Our target is a bacterial polymer-forming cytoskeletal protein, possibly a single domain of it.

Here is the target sequence: MANTTIGSSIVIEGEITSQEAVVVQGTVKGKIETSQSVFVENSATVEADVTGESVEVSGNVTGNVDAQTRVEIKAEGSMVGDVKSPRILIADGARYKGSIDMGQ

And here is the starting nanobody, numbered sequentially along its chain: QVQLQESGGGLVQPGGSLRLSCAASGTDSSLPNAGWYRQAPGKERELVASILGSDNTEYAESVEGRFTISRDNVKNTLYLQMNSLKPEDTAMYYCRDFEYGSWGQGTQVTVSS

In silico complex, binder last:
């Protein structure tokens, strides 16, 4: 239904707390926390810890990602940091460096 | 859904080598994101090696330089080449598919003189 979009020209240094899906097209430094999905789009630079229901990375993420259901790093995506999620999909072509924790 | 079957464990002397295999089968039997875990007696199960996507491999410090993870996408098989084995490598070894979280049944590796 509703989501929050951080446009490509936006730079946020701080903490984002939401109950909606968060779509990042710009720059976020600090923290993103939502009870729903986070989409880091191709144009985005995220230097933050990210917590969500699911997290999809098509842009650049530096930081730790904690997802309740799934983390996906798309072919165009790049991530450095630790991932905690019961399901992890890193597409062919994606760049990932870090440790994983799938729980259970 | 994926089903995993490990093989290749056994008894080996210190300094020896073993190659573990993990064959995937089922409806979606590819293993693009997978790894090897081990559980020594009295210890928690720990990640030993992982391969994510096309070229991202990572190893536990205790096995770096001695173990090599690889994958054959034609056979849908994950491998762990274990060289220079030490008694502390004794454990039950499990493969795990990271997309579905599935585990194999495990294969025992015992390193003793």
């Amino acid at each position: 239904m509703a989501n929050t979009t951080i446009g490509s020209s936006i730079v946020i240094e701080g903490e984002i707390t939401s109950q909606e899906a968060v779509v990042v097209q710009g720059t976020v430094k600090g923290k993103i926390e939502t009870s729903q999905s986070v989409f880091v789009e191709n144009s985005a630079t995220v230097e933050a810890d990210v917590t969500g229901e699911s997290v999809e990375v098509s842009g650049n993420v530096t930081g730790n990602v904690d997802a309740q259901t799934r983390v996906e790093i798309k072919a165009e995506g790049s991530m450095v940091g630790d991932v905690k999620s019961p399901r992890i999909l890193i597409a062919d072509g994606a760049r990932y460096k870090g440790s994983i924790d799938m729980g259970q | 859904q994926v089903q995993l079957q490990e093989s290749g464990g056994g008894l080996v002397q210190p300094g020896g080598s073993l190659r573990l295999s993990c064959a995937a089968s089922g409806t979606d039997s590819s293993l693009p994101n997978a790894g090897w875990y081990r559980q020594a007696p009295g210890k928690e199960r720990e990640l030993v090696a992982s391969i994510l996507g096309s070229d991202n491999t990572e190893y536990a410090e205790s096995v770096e330089g001695r173990f090599t993870i690889s994958r054959d996408n034609v056979k849908n098989t994950l491998y762990l080449q274990m060289n220079s084995l030490k008694p502390e490598d004794t454990a039950m070894y499990y493969c795990r598919d990271f997309e579905y979280g599935s585990w194999g049944q495990g294969t025992q590796v015992t390193v003793s003189s």

All the structures and outcomes here are computed, with binding judged from predicted interfaces rather than measured.

In the first trial, with E58T+F98K, the binder is predicted to hold the target less firmly. These mutations remove a negative charge from CDR2 and replace an aromatic ring in CDR3 with a positive charge. Neither version settles into a reliable pose, so we have no contacts to explain the difference. The starting design remains our parent sequence, the one we build on.

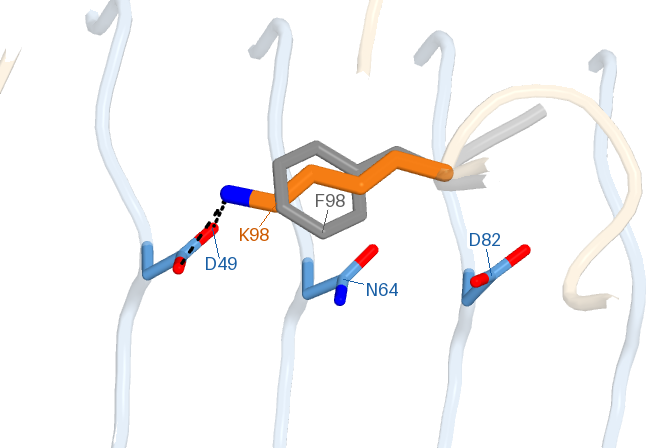
F98K near target Asp49, Asn64 and Asp82, with the old binder laid onto the new pose, the old side chain gray, the new one orange and target residues blue. Here and below, any dashes link polar atoms that lie close in one sampled model; the discussion ignores those that don't recur across predictions.

From what the model says, L52V likely enhances binding a great deal. We now have a credible complex, in which Val52 of CDR2 rests against the target's Ile90 and Tyr96. Valine is still hydrophobic but shorter than leucine, and it may fit this patch better, although we have no dependable earlier pose for comparison. L52V joins the parent sequence.

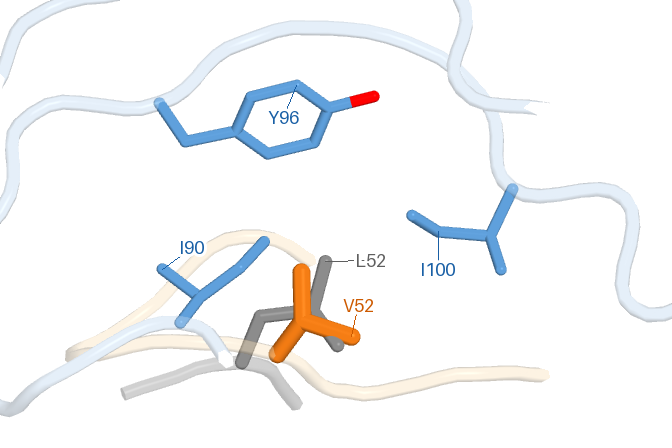
L52V beside target Ile90, Tyr96 and Ile100.

If we introduce S54F, what we see is looser predicted binding. Ser54, also in CDR2, hydrogen-bonds to Asp92 in a target loop. Phenylalanine has no hydroxyl to offer and only grazes that aspartate, so we seem to have traded a polar partnership for very little. We keep the serine.

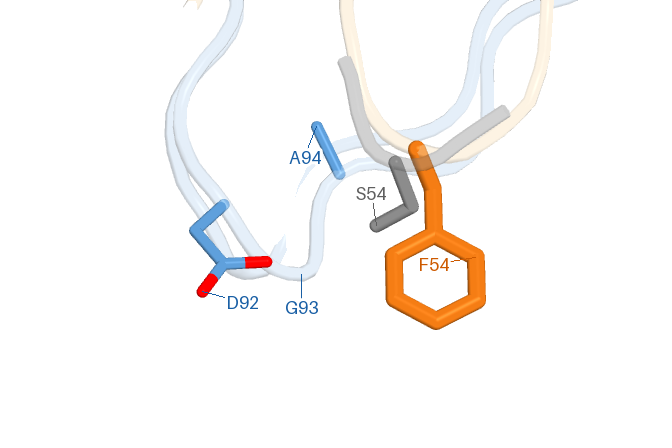
S54F beside target Asp92, Gly93 and Ala94.

Predicted binding after F98Y is better than that of the parent sequence. Either ring at this CDR3 position lies against the target's Ile100 and Met102, while the backbone hydrogen-bonds to the backbone of target Ile88. The differences appear elsewhere: binder Glu58 and Glu99 gain hydrogen bonds to the backbones of target Ile100 and Ile88, respectively, and Ser54 loses its bond to Asp92. Perhaps tyrosine seats the binder a little differently. We carry F98Y forward.

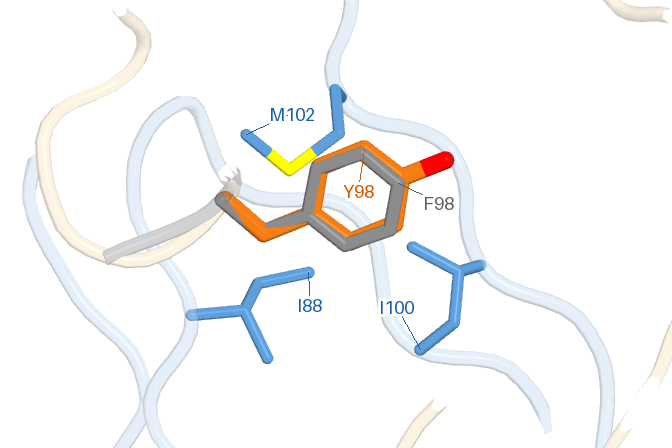
F98Y beside target Ile88, Ile100 and Met102.

With E58K, the modelled complex seems far more loosely bound. Glu58 in CDR2 sits against the target's Ser99 and hydrogen-bonds both to it and to the backbone of Ile100. Lysine loses all of this and instead touches target Gly98. A carboxylate accepts hydrogen bonds whereas lysine's amino group donates them, which plausibly explains the mismatch. Glutamate stays.

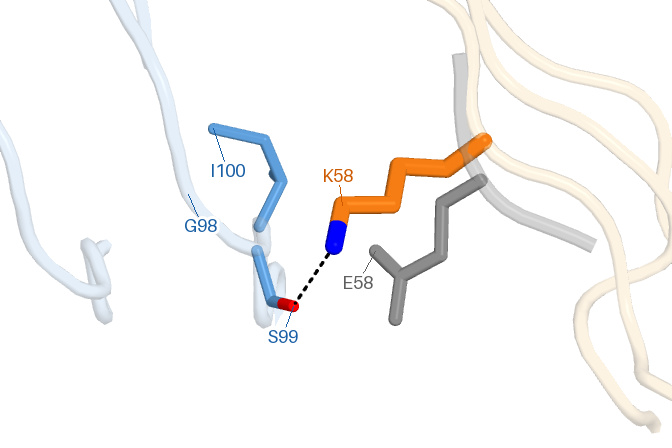
E58K beside target Gly98, Ser99 and Ile100.

Next comes R96Q, a probable impairment according to the prediction. The binder's Arg96, in CDR3, lies along target Met102 and hydrogen-bonds to the backbone of Gly103 and Gln104 at the very end of the chain. The shorter glutamine only brushes Met102, and the bonds that Glu58 and Glu99 make to the target backbone disappear too. Reach seems to matter here, and we retain arginine.

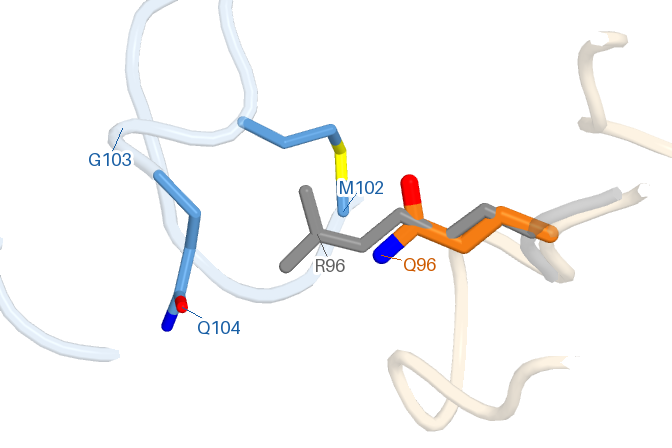
R96Q beside target Met102, Gly103 and Gln104.

With N56Y+Y100D, the binder is expected to hold the target more firmly. In CDR2, Tyr56 preserves the asparagine's contact with target Tyr96 and its hydrogen bond to the backbone of Gly98, and adds contact with Lys97. In CDR3, position 100 hardly meets the target's Arg87 as either tyrosine or aspartate, though the opposite charges could be favorable.

Around these mutations, binder Asn33 gains contact with target Leu89, and Ser54 bonds to Asp92 and the backbone of Gly93. Meanwhile, Val52 leaves target Tyr96, and Glu99 loses its backbone bond to Ile88. This trial cannot divide the credit between the two mutations, and both enter the parent sequence.

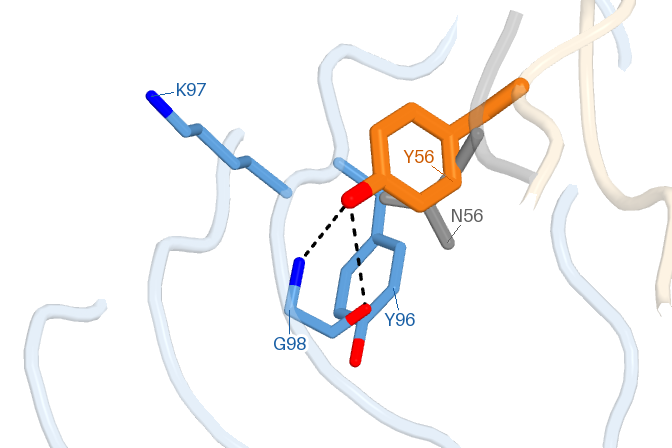
N56Y beside target Tyr96, Lys97 and Gly98.

The model suggests that D97W+G101M greatly diminishes binding. Both CDR3 positions start at the fringe of the interface, with Asp97 skimming target Met102 and Gly101 skimming Pro86 and Met102. Tryptophan finds no lasting partner, while methionine does settle against Pro86. Binder Leu31, Val52 and Arg96 pick up contacts, but Asn33 loses target Leu89 and Arg96 loses its bond to Gly103. The added bulk may disturb the loop, though we cannot say which mutation is responsible. We take neither.

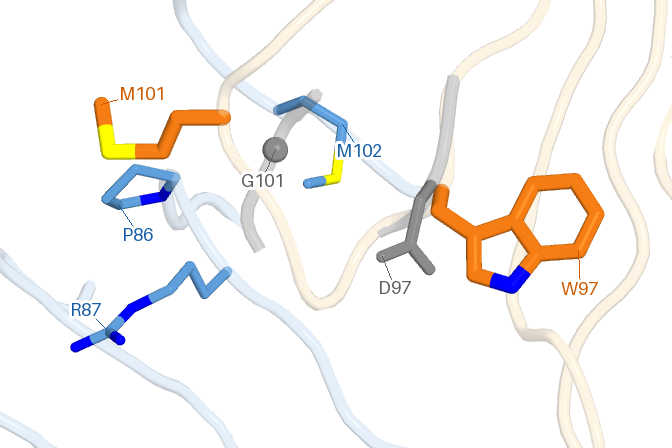
D97W+G101M near target Pro86, Arg87 and Met102.

If we introduce Y56N, restoring the original asparagine, we see weaker predicted binding. Asn56 still touches the target's Tyr96, and Val52 regains its contact there, but the Lys97 contact and the hydrogen bond to Gly98 are gone. Because Asp100 stays in the binder, this trial isolates a contribution from Tyr56, whose broad ring presumably covers more of the target strand. We keep the tyrosine.

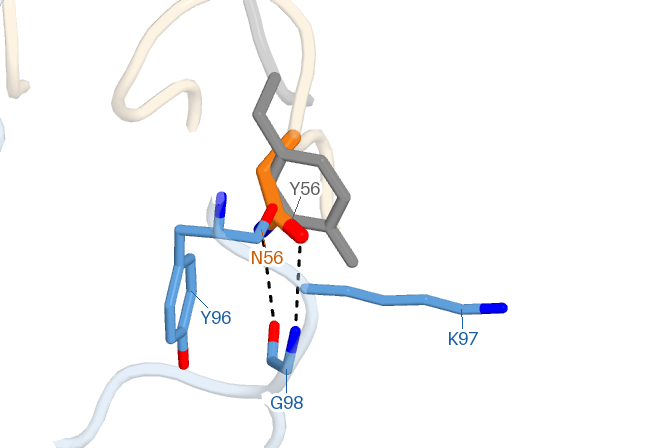
Y56N beside target Tyr96, Lys97 and Gly98.

After R96K, computed binding is worse than that of the parent sequence. Lysine preserves the positive charge and the contact with target Met102, but drops the hydrogen bond to the backbone of Gly103. So charge alone appears insufficient. Arginine's longer reach and its guanidinium group, with several hydrogen-bond donors, probably suit this spot better, and it stays.

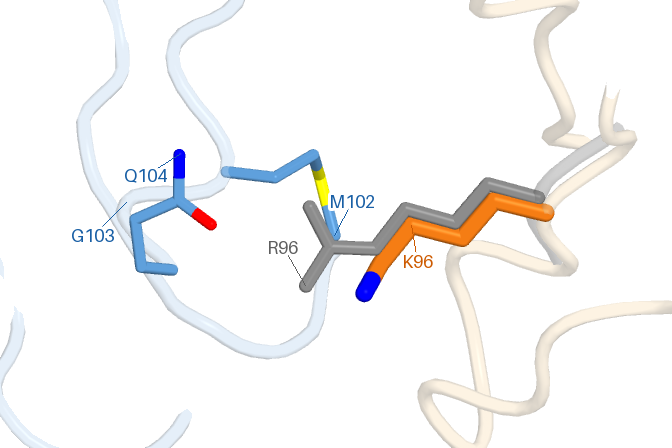
R96K beside target Met102, Gly103 and Gln104.

With N33M, the complex seems much more loosely bound in the prediction. Asn33, in CDR1, nestles against the target's Leu89 and Ile90 and hydrogen-bonds to the Ile90 backbone. Those hydrophobic neighbors might look inviting for methionine, yet the model can no longer place the binder reliably. A likely reason is that the exposed backbone needs a compact polar partner. We leave Asn33 alone.

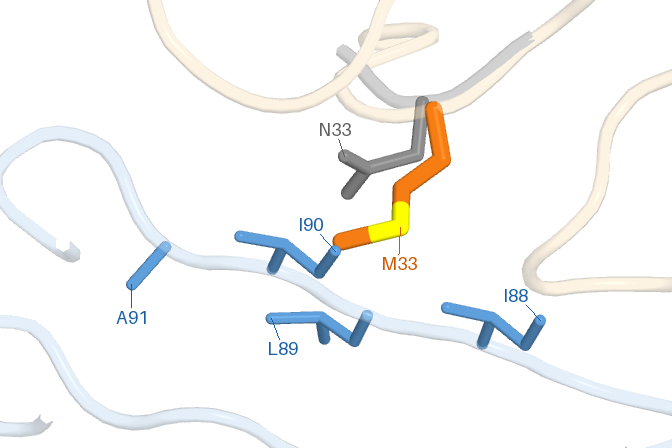
N33M near target Ile88, Leu89, Ile90 and Ala91, with the variant laid onto the earlier design's pose.

For Y56G, the prediction is a severe impairment. Glycine removes the ring that covers target Tyr96 and Lys97, and no trustworthy pose remains. It also makes CDR2 more flexible, which may add to the cost. The predictions at this position thus favor tyrosine over asparagine, and strongly over having no side chain. The parent sequence is unchanged.

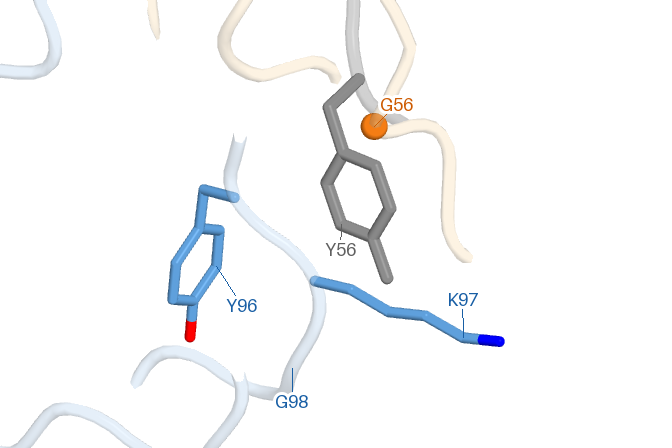
Y56G near target Tyr96, Lys97 and Gly98.

With G53H, the modelled binder holds the target far less firmly. Gly53 in CDR2 only just touches the target's Ile90, Ala91 and Asp92. Histidine makes fuller contact with the latter two, but look at its neighbors: Ser54 loses both hydrogen bonds, and Asn33 loses Leu89. The ring may be wedging the binder away from the target loop. We keep glycine.

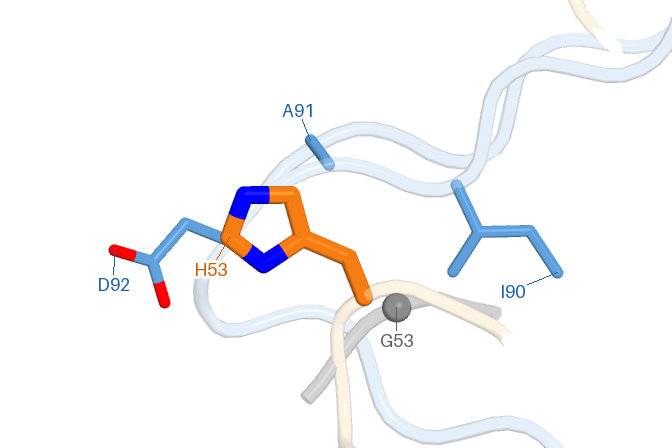
G53H beside target Ile90, Ala91 and Asp92.

By the model's account, N33G likely diminishes binding sharply. Without its side chain, position 33 keeps no consistent contact, giving up target Leu89 and Ile90 along with the hydrogen bond. Binder Pro32 now meets Leu89, and Gly53 forms a backbone bond with Ile90, but these apparently do not replace what the asparagine provides. We set this mutation aside.

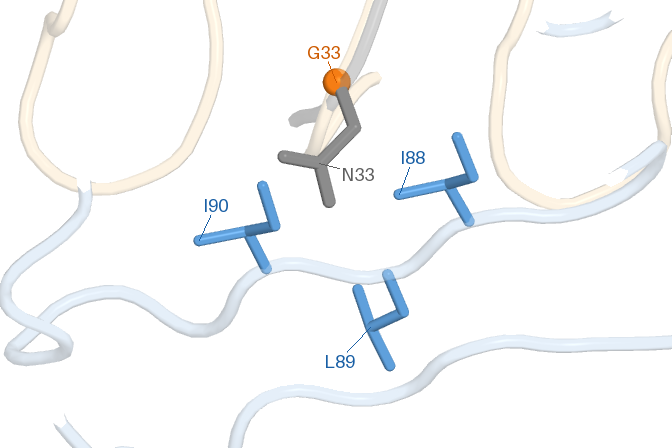
N33G beside target Ile88, Leu89 and Ile90.

If we make N33D, we can expect much looser binding. Aspartate is almost the same shape as asparagine, yet the predicted pose becomes unreliable. It cannot donate a hydrogen bond from its side chain, and it would put a negative charge beside target Leu89 and Ile90. Together with methionine and glycine, this suggests that the site needs the neutral amide as well as the right size. Asn33 remains.

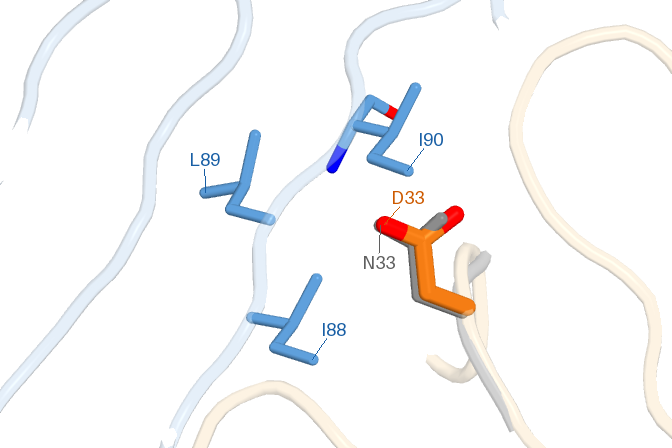
N33D near target Ile88, Leu89 and Ile90, with the variant laid onto the earlier design's pose.

Predicted binding after G53Y is far worse than that of the parent sequence. Like histidine, tyrosine presses against target Ala91 and Asp92, while Ser54 loses its bonds to Asp92 and Gly93 and Asn33 loses Leu89. Two different rings produce the same losses, which points to a shortage of room or a backbone shape that needs glycine. We stay with Gly53.

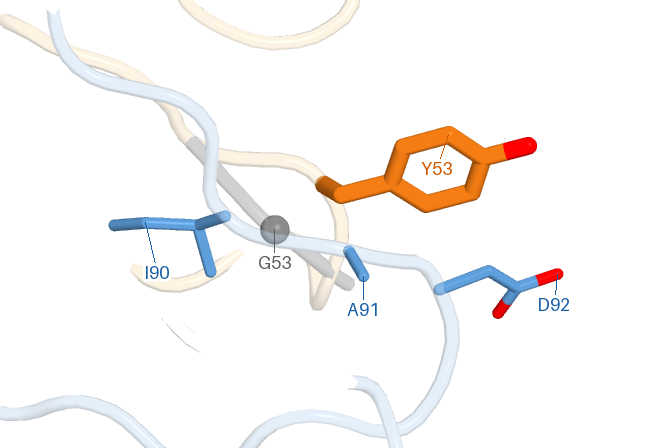
G53Y beside target Ile90, Ala91 and Asp92.

With R96N, the computed complex seems much more loosely bound. Asparagine makes only glancing contact with target Met102 and no bond to Gly103. It is the shortest replacement tried here and costs more than glutamine or lysine, consistent with a need to reach across to the target's tail. Arginine keeps its place.

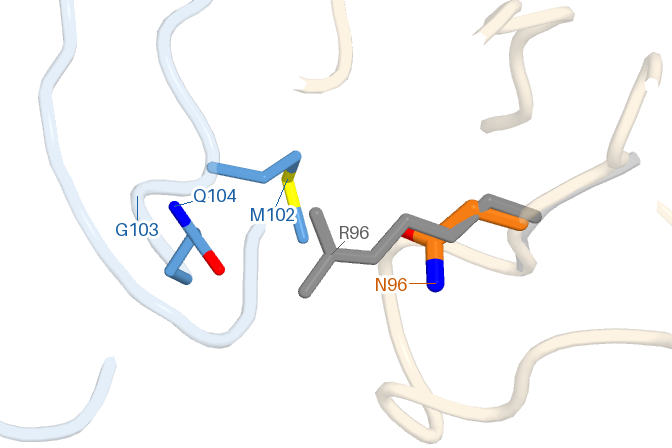
R96N beside target Met102, Gly103 and Gln104.

S54I comes out in the model as a major impairment. Isoleucine lies against target Asp92 but cannot reproduce serine's hydrogen bonds to that residue and the Gly93 backbone, and Asn33 loses Leu89 as well. As with phenylalanine, a larger hydrophobic side chain seems poorly matched to this polar loop. We keep Ser54.

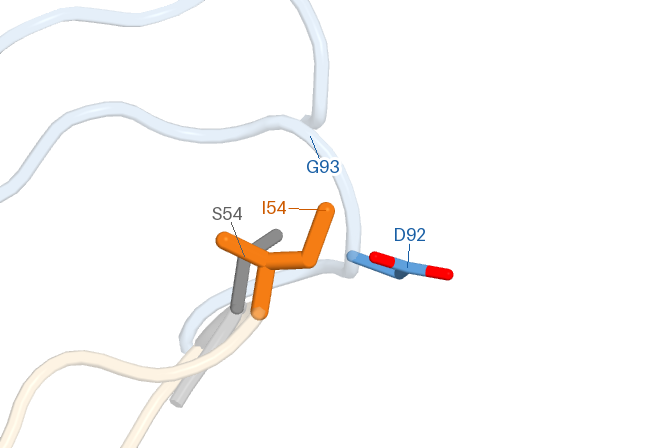
S54I beside target Asp92 and Gly93.

That leaves L52V+N56Y+F98Y+Y100D as our best design, with a confidently modelled interface and far better predicted binding than the start.

Here is its sequence: QVQLQESGGGLVQPGGSLRLSCAASGTDSSLPNAGWYRQAPGKERELVASIVGSDYTEYAESVEGRFTISRDNVKNTLYLQMNSLKPEDTAMYYCRDYEDGSWGQGTQVTVSS

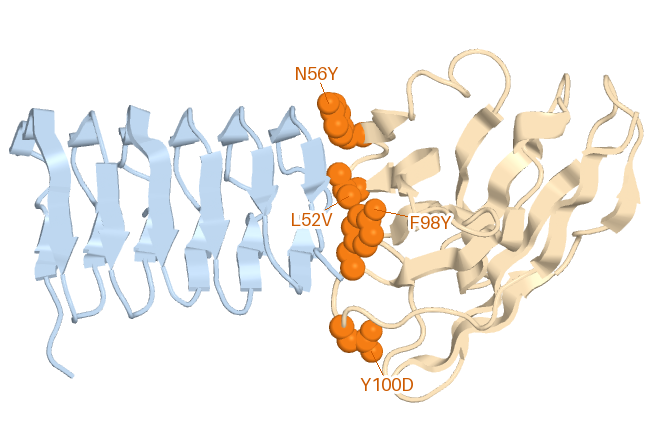
The whole final complex, with the target pale blue, the binder pale orange and the side chains that differ from the start as orange spheres.

So what does this target want? The predictions favor a binder that covers the hydrophobic side chains of its C-terminal strands while hydrogen-bonding to the backbone beside them. In CDR1, that means the neutral amide of Asn33 at target Leu89 and Ile90. In CDR2, it means a compact hydrophobic Val52 against Ile90, glycine at 53, and the small hydroxyl of Ser54 for Asp92 and Gly93. It also means an aromatic Tyr56 across target Tyr96 and Lys97, and a hydrogen-bond acceptor, Glu58, for Ser99.

In CDR3, the predictions favor the long Arg96 reaching target Met102 and Gly103, and Tyr98 covering Ile100 and Met102 while pairing backbone to backbone with Ile88. Binder Glu99 also contacts target Leu89, but is never varied, and the separate value of Asp100 remains uncertain.

The predictions argue against rings at binder position 53, large hydrophobic groups at 54, shrinking 56, reversing the charge at 58, and enlarging 97 and 101 together. Even close substitutes for Asn33 and Arg96 fall short. In these models, extra contact at one position is a poor trade when it costs the neighbors their hydrogen bonds.